Researcher: The target is an anti-sigma factor antagonist from Sphaerisporangium: MGHSLHRPAEKLLGGKGCTSMPASQHGPHVEIRVERLEHCTVLRVLGELDFQGTPMFYAHIDGAWASDQGGPRLVIDLHEMRFCDSAGLGALVYAFNQVTSAKGRLLLAAVPVHLRRRMRISGLERHLESRETVEQAVNELCEP

The starting minibinder is: MKKEIEILRKIINYLFEVPQKIMKRLMSSGSGSSSKKAEEAYKLFAKLADKVFDEIEELDEKQQ

Predicted complex (target, then binder):
Amino acid sequence: MGHSLHRPAEKLLGGKGCTSMPASQHGPHVEIRVERLEHCTVLRVLGELDFQGTPMFYAHIDGAWASDQGGPRLVIDLHEMRFCDSAGLGALVYAFNQVTSAKGRLLLAAVPVHLRRRMRISGLERHLESRETVEQAVNELCEP
Amino acid sequence: MKKEIEILRKIINYLFEVPQKIMKRLMSSGSGSSSKKAEEAYKLFAKLADKVFDEIEELDEKQQ
Repeated sequence: MGHSLHRPAEKLLGGKGCTSMPASQHGPHVEIRVERLEHCTVLRVLGELDFQGTPMFYAHIDGAWASDQGGPRLVIDLHEMRFCDSAGLGALVYAFNQVTSAKGRLLLAAVPVHLRRRMRISGLERHLESRETVEQAVNELCEP
Repeated sequence: MKKEIEILRKIINYLFEVPQKIMKRLMSSGSGSSSKKAEEAYKLFAKLADKVFDEIEELDEKQQ
């Protein structure tokens, strides 16, 4: 795999970021955990959002399992994401477009600093809204 | 310059979409027989996008 990472403690992103110590020692390259709450869904990304990881991520987004009372309400929790290349960022943009097209709302949570910087310089920050913690995003988005 | 950054932003947005569309197509059609070549192409586009990001970051930092 060409997904070797350096400086896992800094969560270096930008397509070349990698970690030498994956969050799961012998788990899958990426894991998507879905937690359905009363008014929203939390989608937690663990591992690497790249060529091997994005198919699973796309499948969960296409599954559309947010609340149905007004369109999907989705929190994407990134605090255990160890790597995200530029195509992974594109997958987050895809999620935003799908949720917005369904008249829902998307918040990112715990976005690594390097990825947030790329979101800012590419102009995506205005669309990919984020909160510092999962709890902040859930409290904001999952209240009626 | 701001115009150069805006052009690079448009390029980066297109570079986001190519790997996404390739992957979505492969997932929906079930044509994964050349998945190794698709992976190599995906990585090439992702790496190109990363290089464009690096250029934008350098230009943005110099104007900060």

Modeller: All structures and outcomes here are computed predictions of the binding interface, not measurements.

Researcher: Binder Phe53, on helix 2, lies against target Ser86, Leu89, Arg118, Ile121 and Ser122. What happens to affinity with F53L?

Modeller: Predicted affinity holds steady, so the starting design remains the running best. Leucine reaches only Arg118, but new contacts from binder Lys43 and Ala46 may compensate.

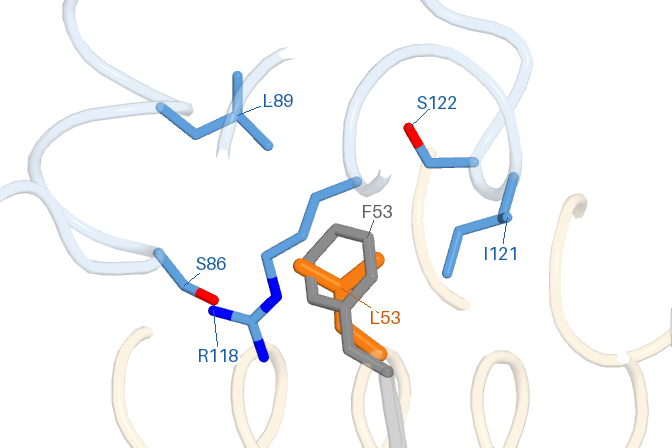
F53L beside target Leu89, Arg118 and Ile121, with the old side chain gray, the new one orange and target residues blue. Here and below, any dashes link polar atoms that lie close in one sampled model; the description keeps to bonds found in a majority of the models.

Researcher: Binder Met23, on helix 1, touches target Phe51, Pro55 and Tyr58. How does M23F+F53P alter recognition?

Modeller: Predicted recognition worsens sharply, and no reliable bound arrangement emerges. Proline probably disrupts helix 2, though the swaps cannot be separated.

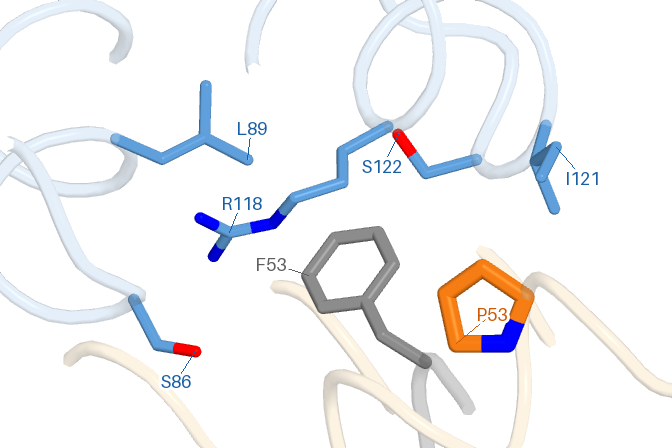
F53P with target Leu89, Arg118 and Ile121.

Researcher: Binder Gln20 and Lys24 both touch target Tyr58 and Tyr94, and Lys24 also pairs with target Asp62. Binder Glu61 has no lasting contact. Is Q20I+K24Q+E61D an upgrade or a downgrade?

Modeller: A predicted upgrade, and the new running best. Ile20 meets target Gly90 and Tyr94, Gln24 keeps only Tyr94, and Asp61 forms a salt bridge with target Arg117. Nonpolar packing and the new charge pair may both help.

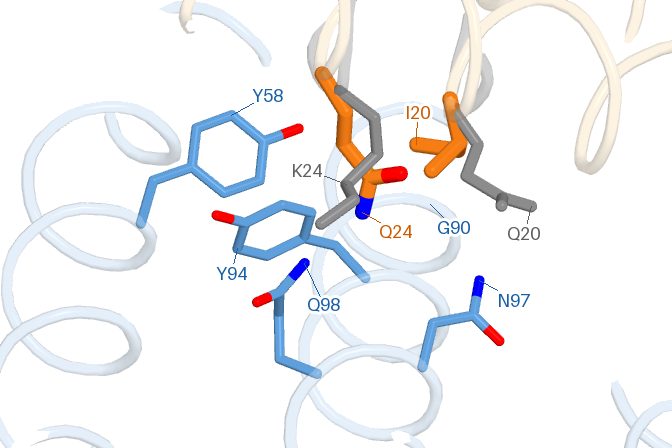
Q20I+K24Q near target Tyr58, Gly90 and Tyr94, with the old binder laid onto the new pose.

Researcher: Binder Phe16, on helix 1, rests on target Ser86, Leu89 and Gly90. Does F16L make a stronger binder, a weaker one, or no change?

Modeller: A stronger one in the prediction, so it is kept. Leucine retains Ser86 and Leu89, while binder Tyr42 trades its hydrogen bond to target Ala87 for one to Thr54. The smaller side chain may let the helices settle better.

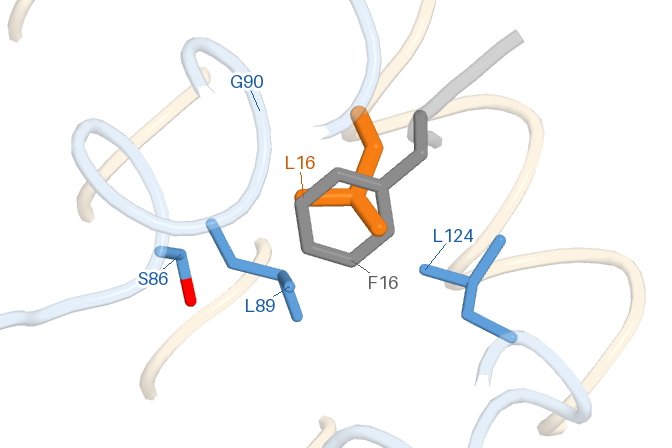
F16L with target Ser86, Leu89 and Gly90.

Researcher: Binder Glu57 touches target Arg117 and Ile121 and forms a salt bridge with Arg118. What does E57N do to affinity?

Modeller: Computed affinity falls, and the swap is dropped. Asparagine keeps only a hydrogen bond to Arg117. Being shorter and neutral, it probably suits these arginines less well.

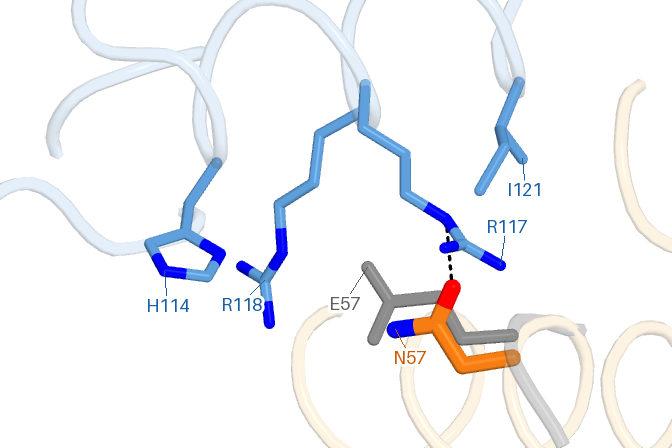
E57N with target Arg117, Arg118 and Ile121.

Researcher: Binder Asn13 hydrogen-bonds to the backbone of target Ser122, while Phe53 and Glu57 both touch target Arg118 and Ile121. How does N13D+F53Y+E57K affect recognition?

Modeller: Modelled recognition becomes far worse. Asp13 loses the hydrogen bond, Tyr53 loses Leu89 and Ser122, and Lys57 puts positive charge beside target Arg117. Binder Asp54 also loses its salt bridge. Repulsion is a plausible cause among several.

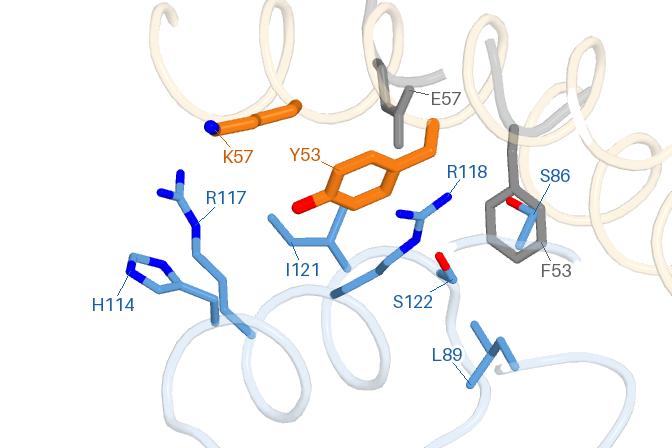
F53Y+E57K with target Leu89, Arg117, Arg118 and Ile121.

Researcher: Binder Arg9 hydrogen-bonds to the backbone of target Ile121, and Tyr42 to target Thr54. Ile20 covers target Gly90, Val93 and Tyr94, and Met23 covers Pro55 and Tyr58. Upgrade or downgrade for R9E+I20T+M23H+Y42L?

Modeller: A large predicted downgrade. Both hydrogen bonds vanish, Thr20 keeps only Tyr94, and His23 shifts from Pro55 toward Tyr94. Polar side chains likely cover this nonpolar surface poorly, but no single swap can be blamed.

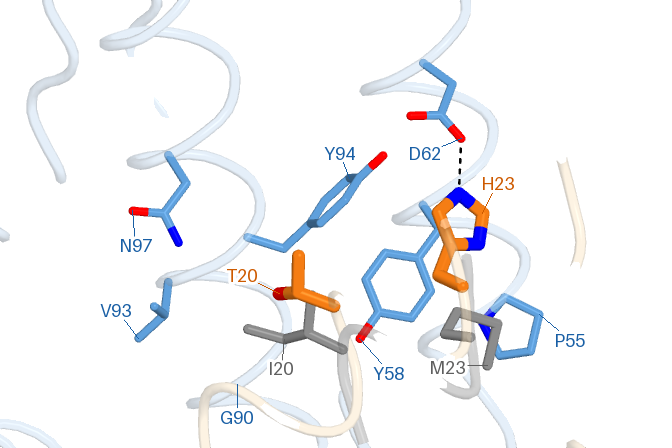
I20T+M23H with target Pro55, Tyr58, Val93 and Tyr94.

Researcher: In the running best, binder Phe53 touches target Leu89, Arg118, Ile121 and Ser122. Is F53L stronger, weaker or unchanged here?

Modeller: Much weaker, by prediction. Leucine again reaches only Arg118, and this time no contacts appear elsewhere to offset the loss.

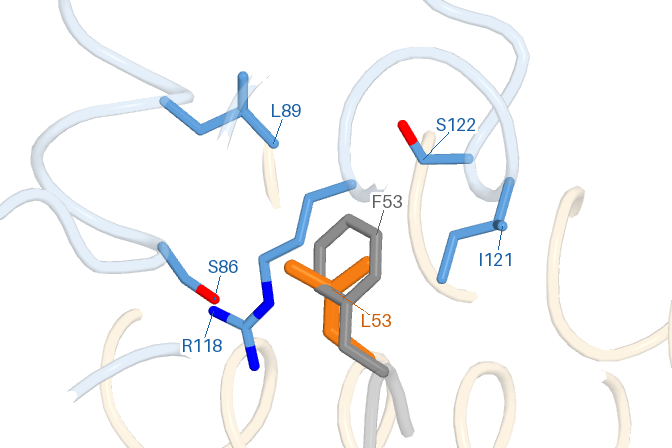
F53L with target Leu89, Arg118, Ile121 and Ser122.

Researcher: Binder Asn13 bonds to target Ser122, Leu16 touches Ser86 and Leu89, and Glu57 engages Arg117 and Arg118. What becomes of affinity with N13W+L16M+E57P?

Modeller: Predicted affinity falls steeply, with no dependable placement for the binder. Proline may distort helix 2, and tryptophan may be too bulky.

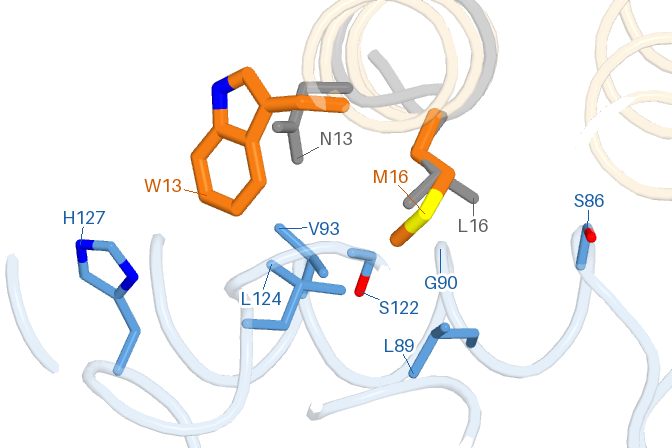
N13W+L16M with target Ser86, Leu89 and Ser122.

Researcher: Binder Met27, on helix 1, lies against target Tyr58 and Ala59. How does M27L change recognition?

Modeller: Predicted recognition is essentially unchanged, so the running best stands. Leucine keeps Tyr58, suggesting that the Ala59 contact matters little.

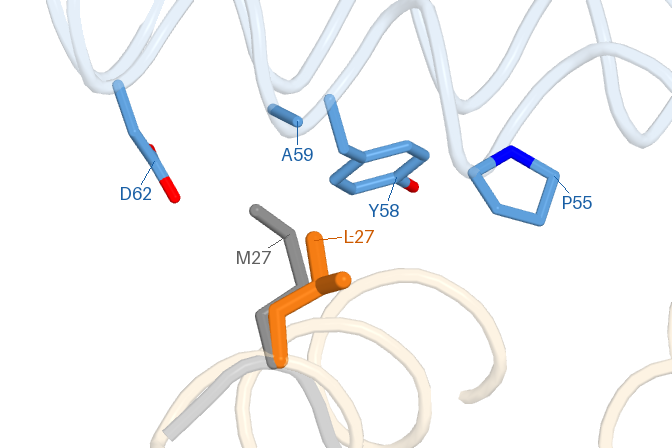
M27L with target Tyr58 and Ala59.

Researcher: Binder Ile20 sits on target Gly90, Val93 and Tyr94, Asp54 pairs with Arg118, and Ile56 touches Ile121. Is I20L+D54N+I56H an upgrade?

Modeller: It is a large predicted downgrade. Leu20 trades Gly90 for Tyr58, Asn54 reduces the salt bridge to a hydrogen bond, and His56 sets a polar ring against Ile121. Binder Met23 and Tyr42 also lose contacts. Any of these could contribute.

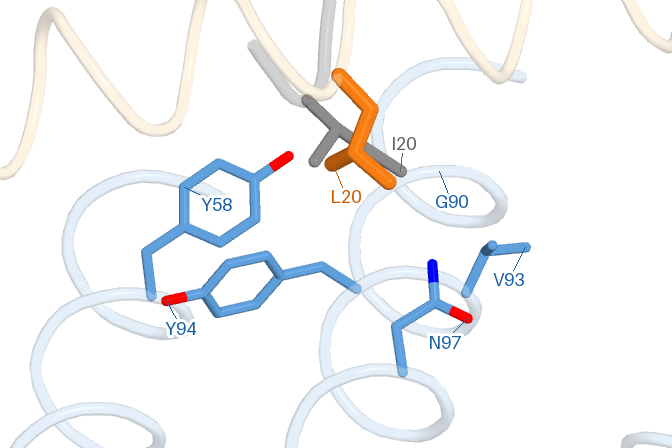
I20L with target Tyr58, Gly90, Val93 and Tyr94.

Researcher: Binder Glu39 now makes no lasting contact, Ala49 grazes target Ser86, and Ile56 meets Ile121. Stronger, weaker or no change for E39R+A49L+I56L?

Modeller: No real predicted change, and nothing is kept. Arg39 stays unengaged, Leu49 presses on Ser86, and Leu56 adds target Ser122. Binder Leu16 loses Ser86 and Phe53 loses Ile121, so gains and losses may cancel.

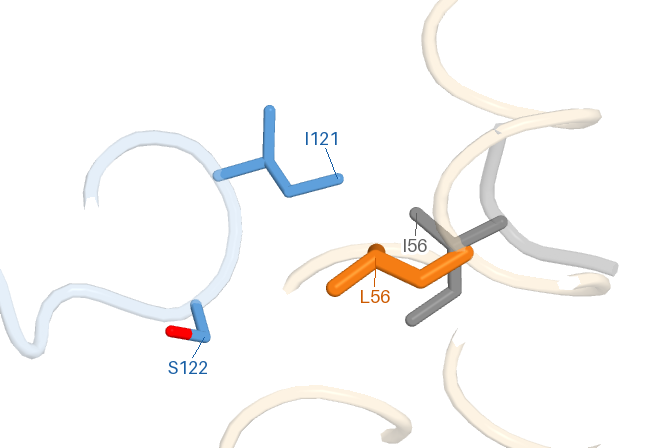
I56L with target Ile121 and Ser122.

Researcher: On helix 2, binder Lys37 has no regular partner and Ala46 touches target Ala87. What happens to affinity with K37R+A46T?

Modeller: Predicted affinity rises, giving a new running best. Arg37 remains unengaged and Thr46 still touches Ala87. Threonine might fit more snugly, but the contacts do not explain the gain.

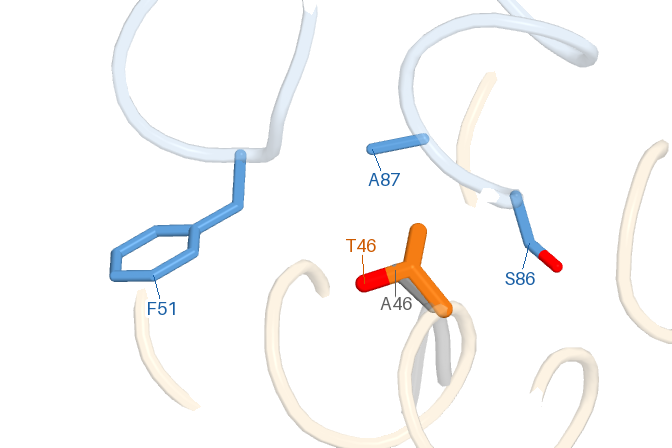
A46T with target Phe51, Ser86 and Ala87.

Researcher: Binder Phe53 still spans target Leu89, Arg118, Ile121 and Ser122. How does F53L alter recognition in this design?

Modeller: Computed recognition worsens, so phenylalanine stays. Leucine retains only Arg118, though a new backbone hydrogen bond from binder Thr46 to target Ser86 may soften the loss. The cost of this swap seems to depend on its surroundings.

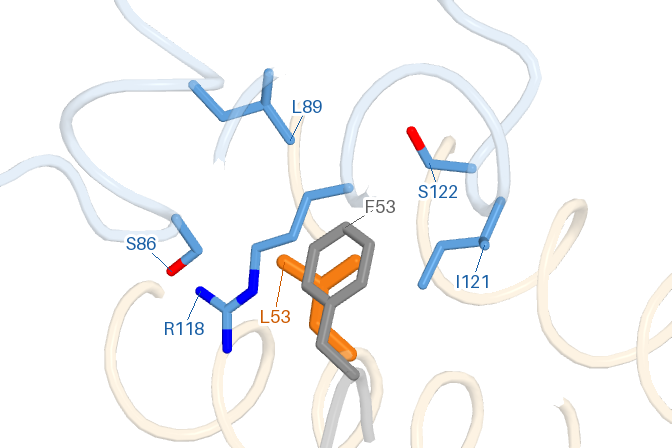
F53L with target Ser86, Leu89, Arg118 and Ile121.

Researcher: Binder Ile20 covers target Gly90, Val93 and Tyr94, and Met27 touches Tyr58 and Asp62. Binder Asp50 hydrogen-bonds to target Ser86 and pairs with Arg118, while Asp60 pairs with Arg117. Upgrade or downgrade for I20Q+M27Y+D50S+D60Q?

Modeller: A large downgrade in the model. Gln20 leaves Gly90 and Val93, Tyr27 moves to target Ala59, Ser50 keeps just a hydrogen bond to Arg118, and Gln60 rests on Ile121. Binder Asp61 loses its salt bridge too. Removing acids from beside the arginines probably contributes.

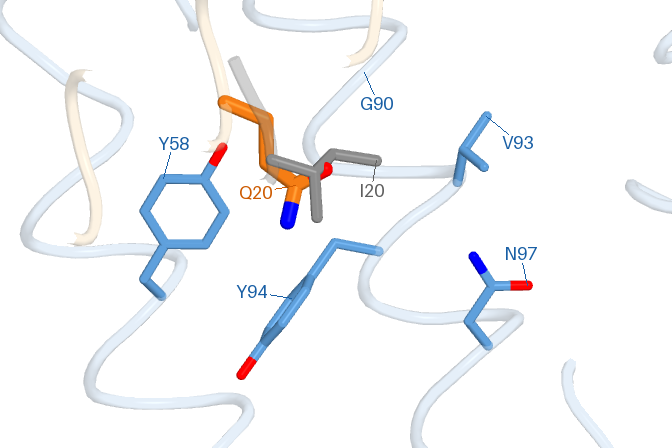
I20Q with target Tyr58, Gly90, Val93 and Tyr94.

Researcher: Binder Met27 touches target Tyr58 and Asp62, Lys47 has no lasting contact, and Phe53 lies between target Leu89 and Ile121. Is M27V+K47R+F53H stronger, weaker or unchanged?

Modeller: Predicted binding is far weaker. Val27 reaches only target Ala59, and Arg47 stays unengaged. His53 hydrogen-bonds to target Ser86 and Ser122 but loses Leu89 and Ile121. Those bonds may be a poor substitute for nonpolar packing, though histidine's effect is not isolated.

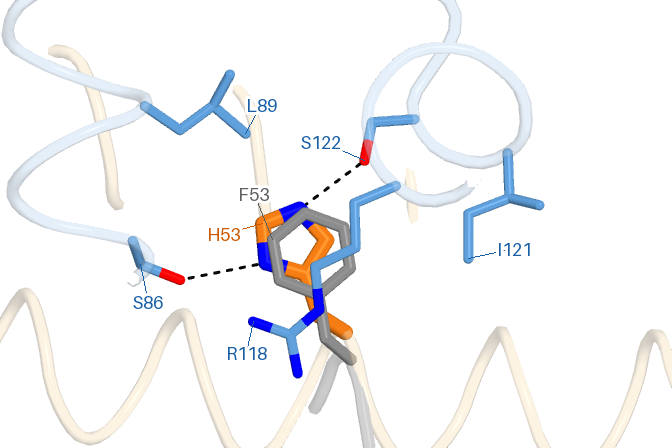
F53H with target Ser86, Leu89, Ile121 and Ser122.

Researcher: Binder Ile7 has no regular partner, Ile12 grazes target Ile121 and Ser122, Met27 meets Tyr58 and Asp62, and Ile56 meets Ile121. What does I7T+I12V+M27L+I56L do to affinity?

Modeller: Modelled affinity rises, and all are carried forward. Thr7 stays unengaged, Val12 brushes Ser122, Leu27 keeps Tyr58, and Leu56 keeps Ile121. Binder Asp60 gains contact with Ile121 and a salt bridge to target Arg120, which may explain the gain. M27L alone was neutral earlier, and no individual swap can take the credit.

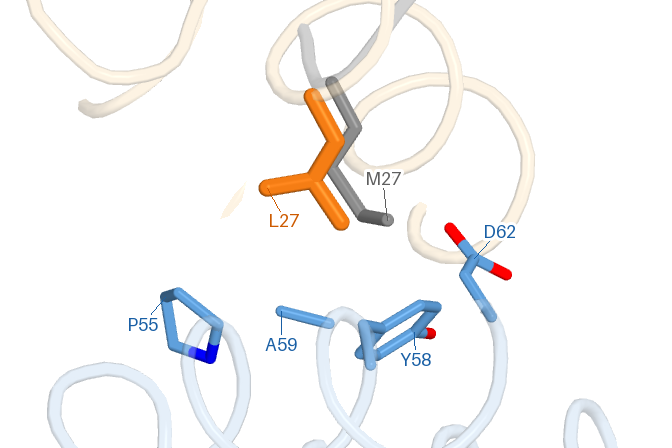
M27L with target Pro55, Tyr58, Ala59 and Asp62.

Researcher: Binder Pro19, within helix 1, only brushes target Tyr58. How does P19A alter recognition?

Modeller: Predicted recognition improves, and the swap is kept. Alanine also just brushes Tyr58, and binder Glu57 loses a hydrogen bond to target His114, so contacts do not explain it. Alanine probably steadies the helix by restoring a backbone hydrogen bond that proline cannot donate.

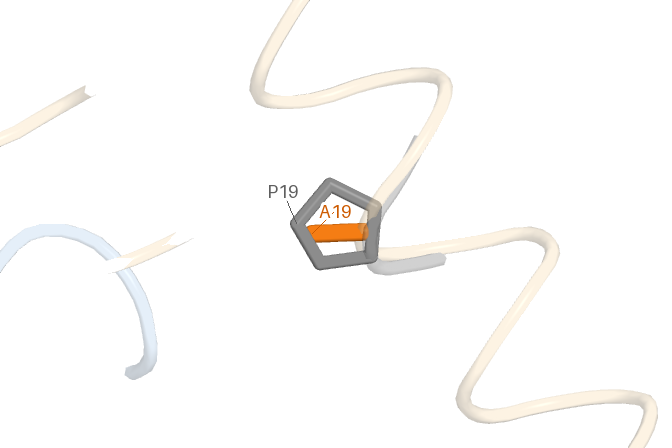
P19A, with no target residue close enough to be drawn.

Researcher: Which design is best overall?

Modeller: That last variant, which carries I7T+I12V+F16L+P19A+Q20I+K24Q+M27L+K37R+A46T+I56L+E61D. It has a confidently modelled interface and is predicted to bind far better than the start.

Its sequence is: MKKEIETLRKIVNYLLEVAIKIMQRLLSSGSGSSSKRAEEAYKLFTKLADKVFDELEELDDKQQ

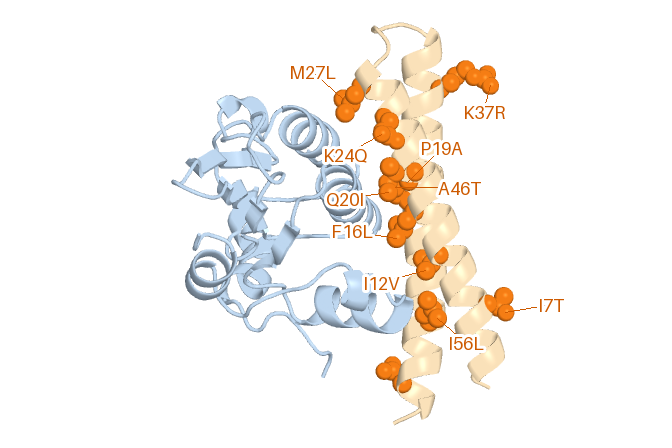
The whole final complex, with the target pale blue, the binder pale orange and side chains that differ from the start as orange spheres.

Researcher: What does this target want from a binder?

Modeller: On helix 1, the predictions favor moderately sized nonpolar side chains: Leu16 against target Ser86 and Leu89, Ile20 against Gly90, Val93 and Tyr94, and Met23 and Leu27 against Tyr58. Binder Asn13 adds a hydrogen bond to the backbone of target Ser122.

On helix 2, they favor Phe53 between target Leu89 and Ile121, an aliphatic residue at 56, and Tyr42 reaching target Phe51 and Thr54. Acids at binder positions 50, 54, 57, 60 and 61 complement target Arg117, Arg118 and Arg120, with Asp50 also bonding to Ser86.

They disfavor proline within the helices, neutral or positive replacements for those acids, and smaller or more polar residues at 20 and 53, although much of that evidence comes from combined swaps.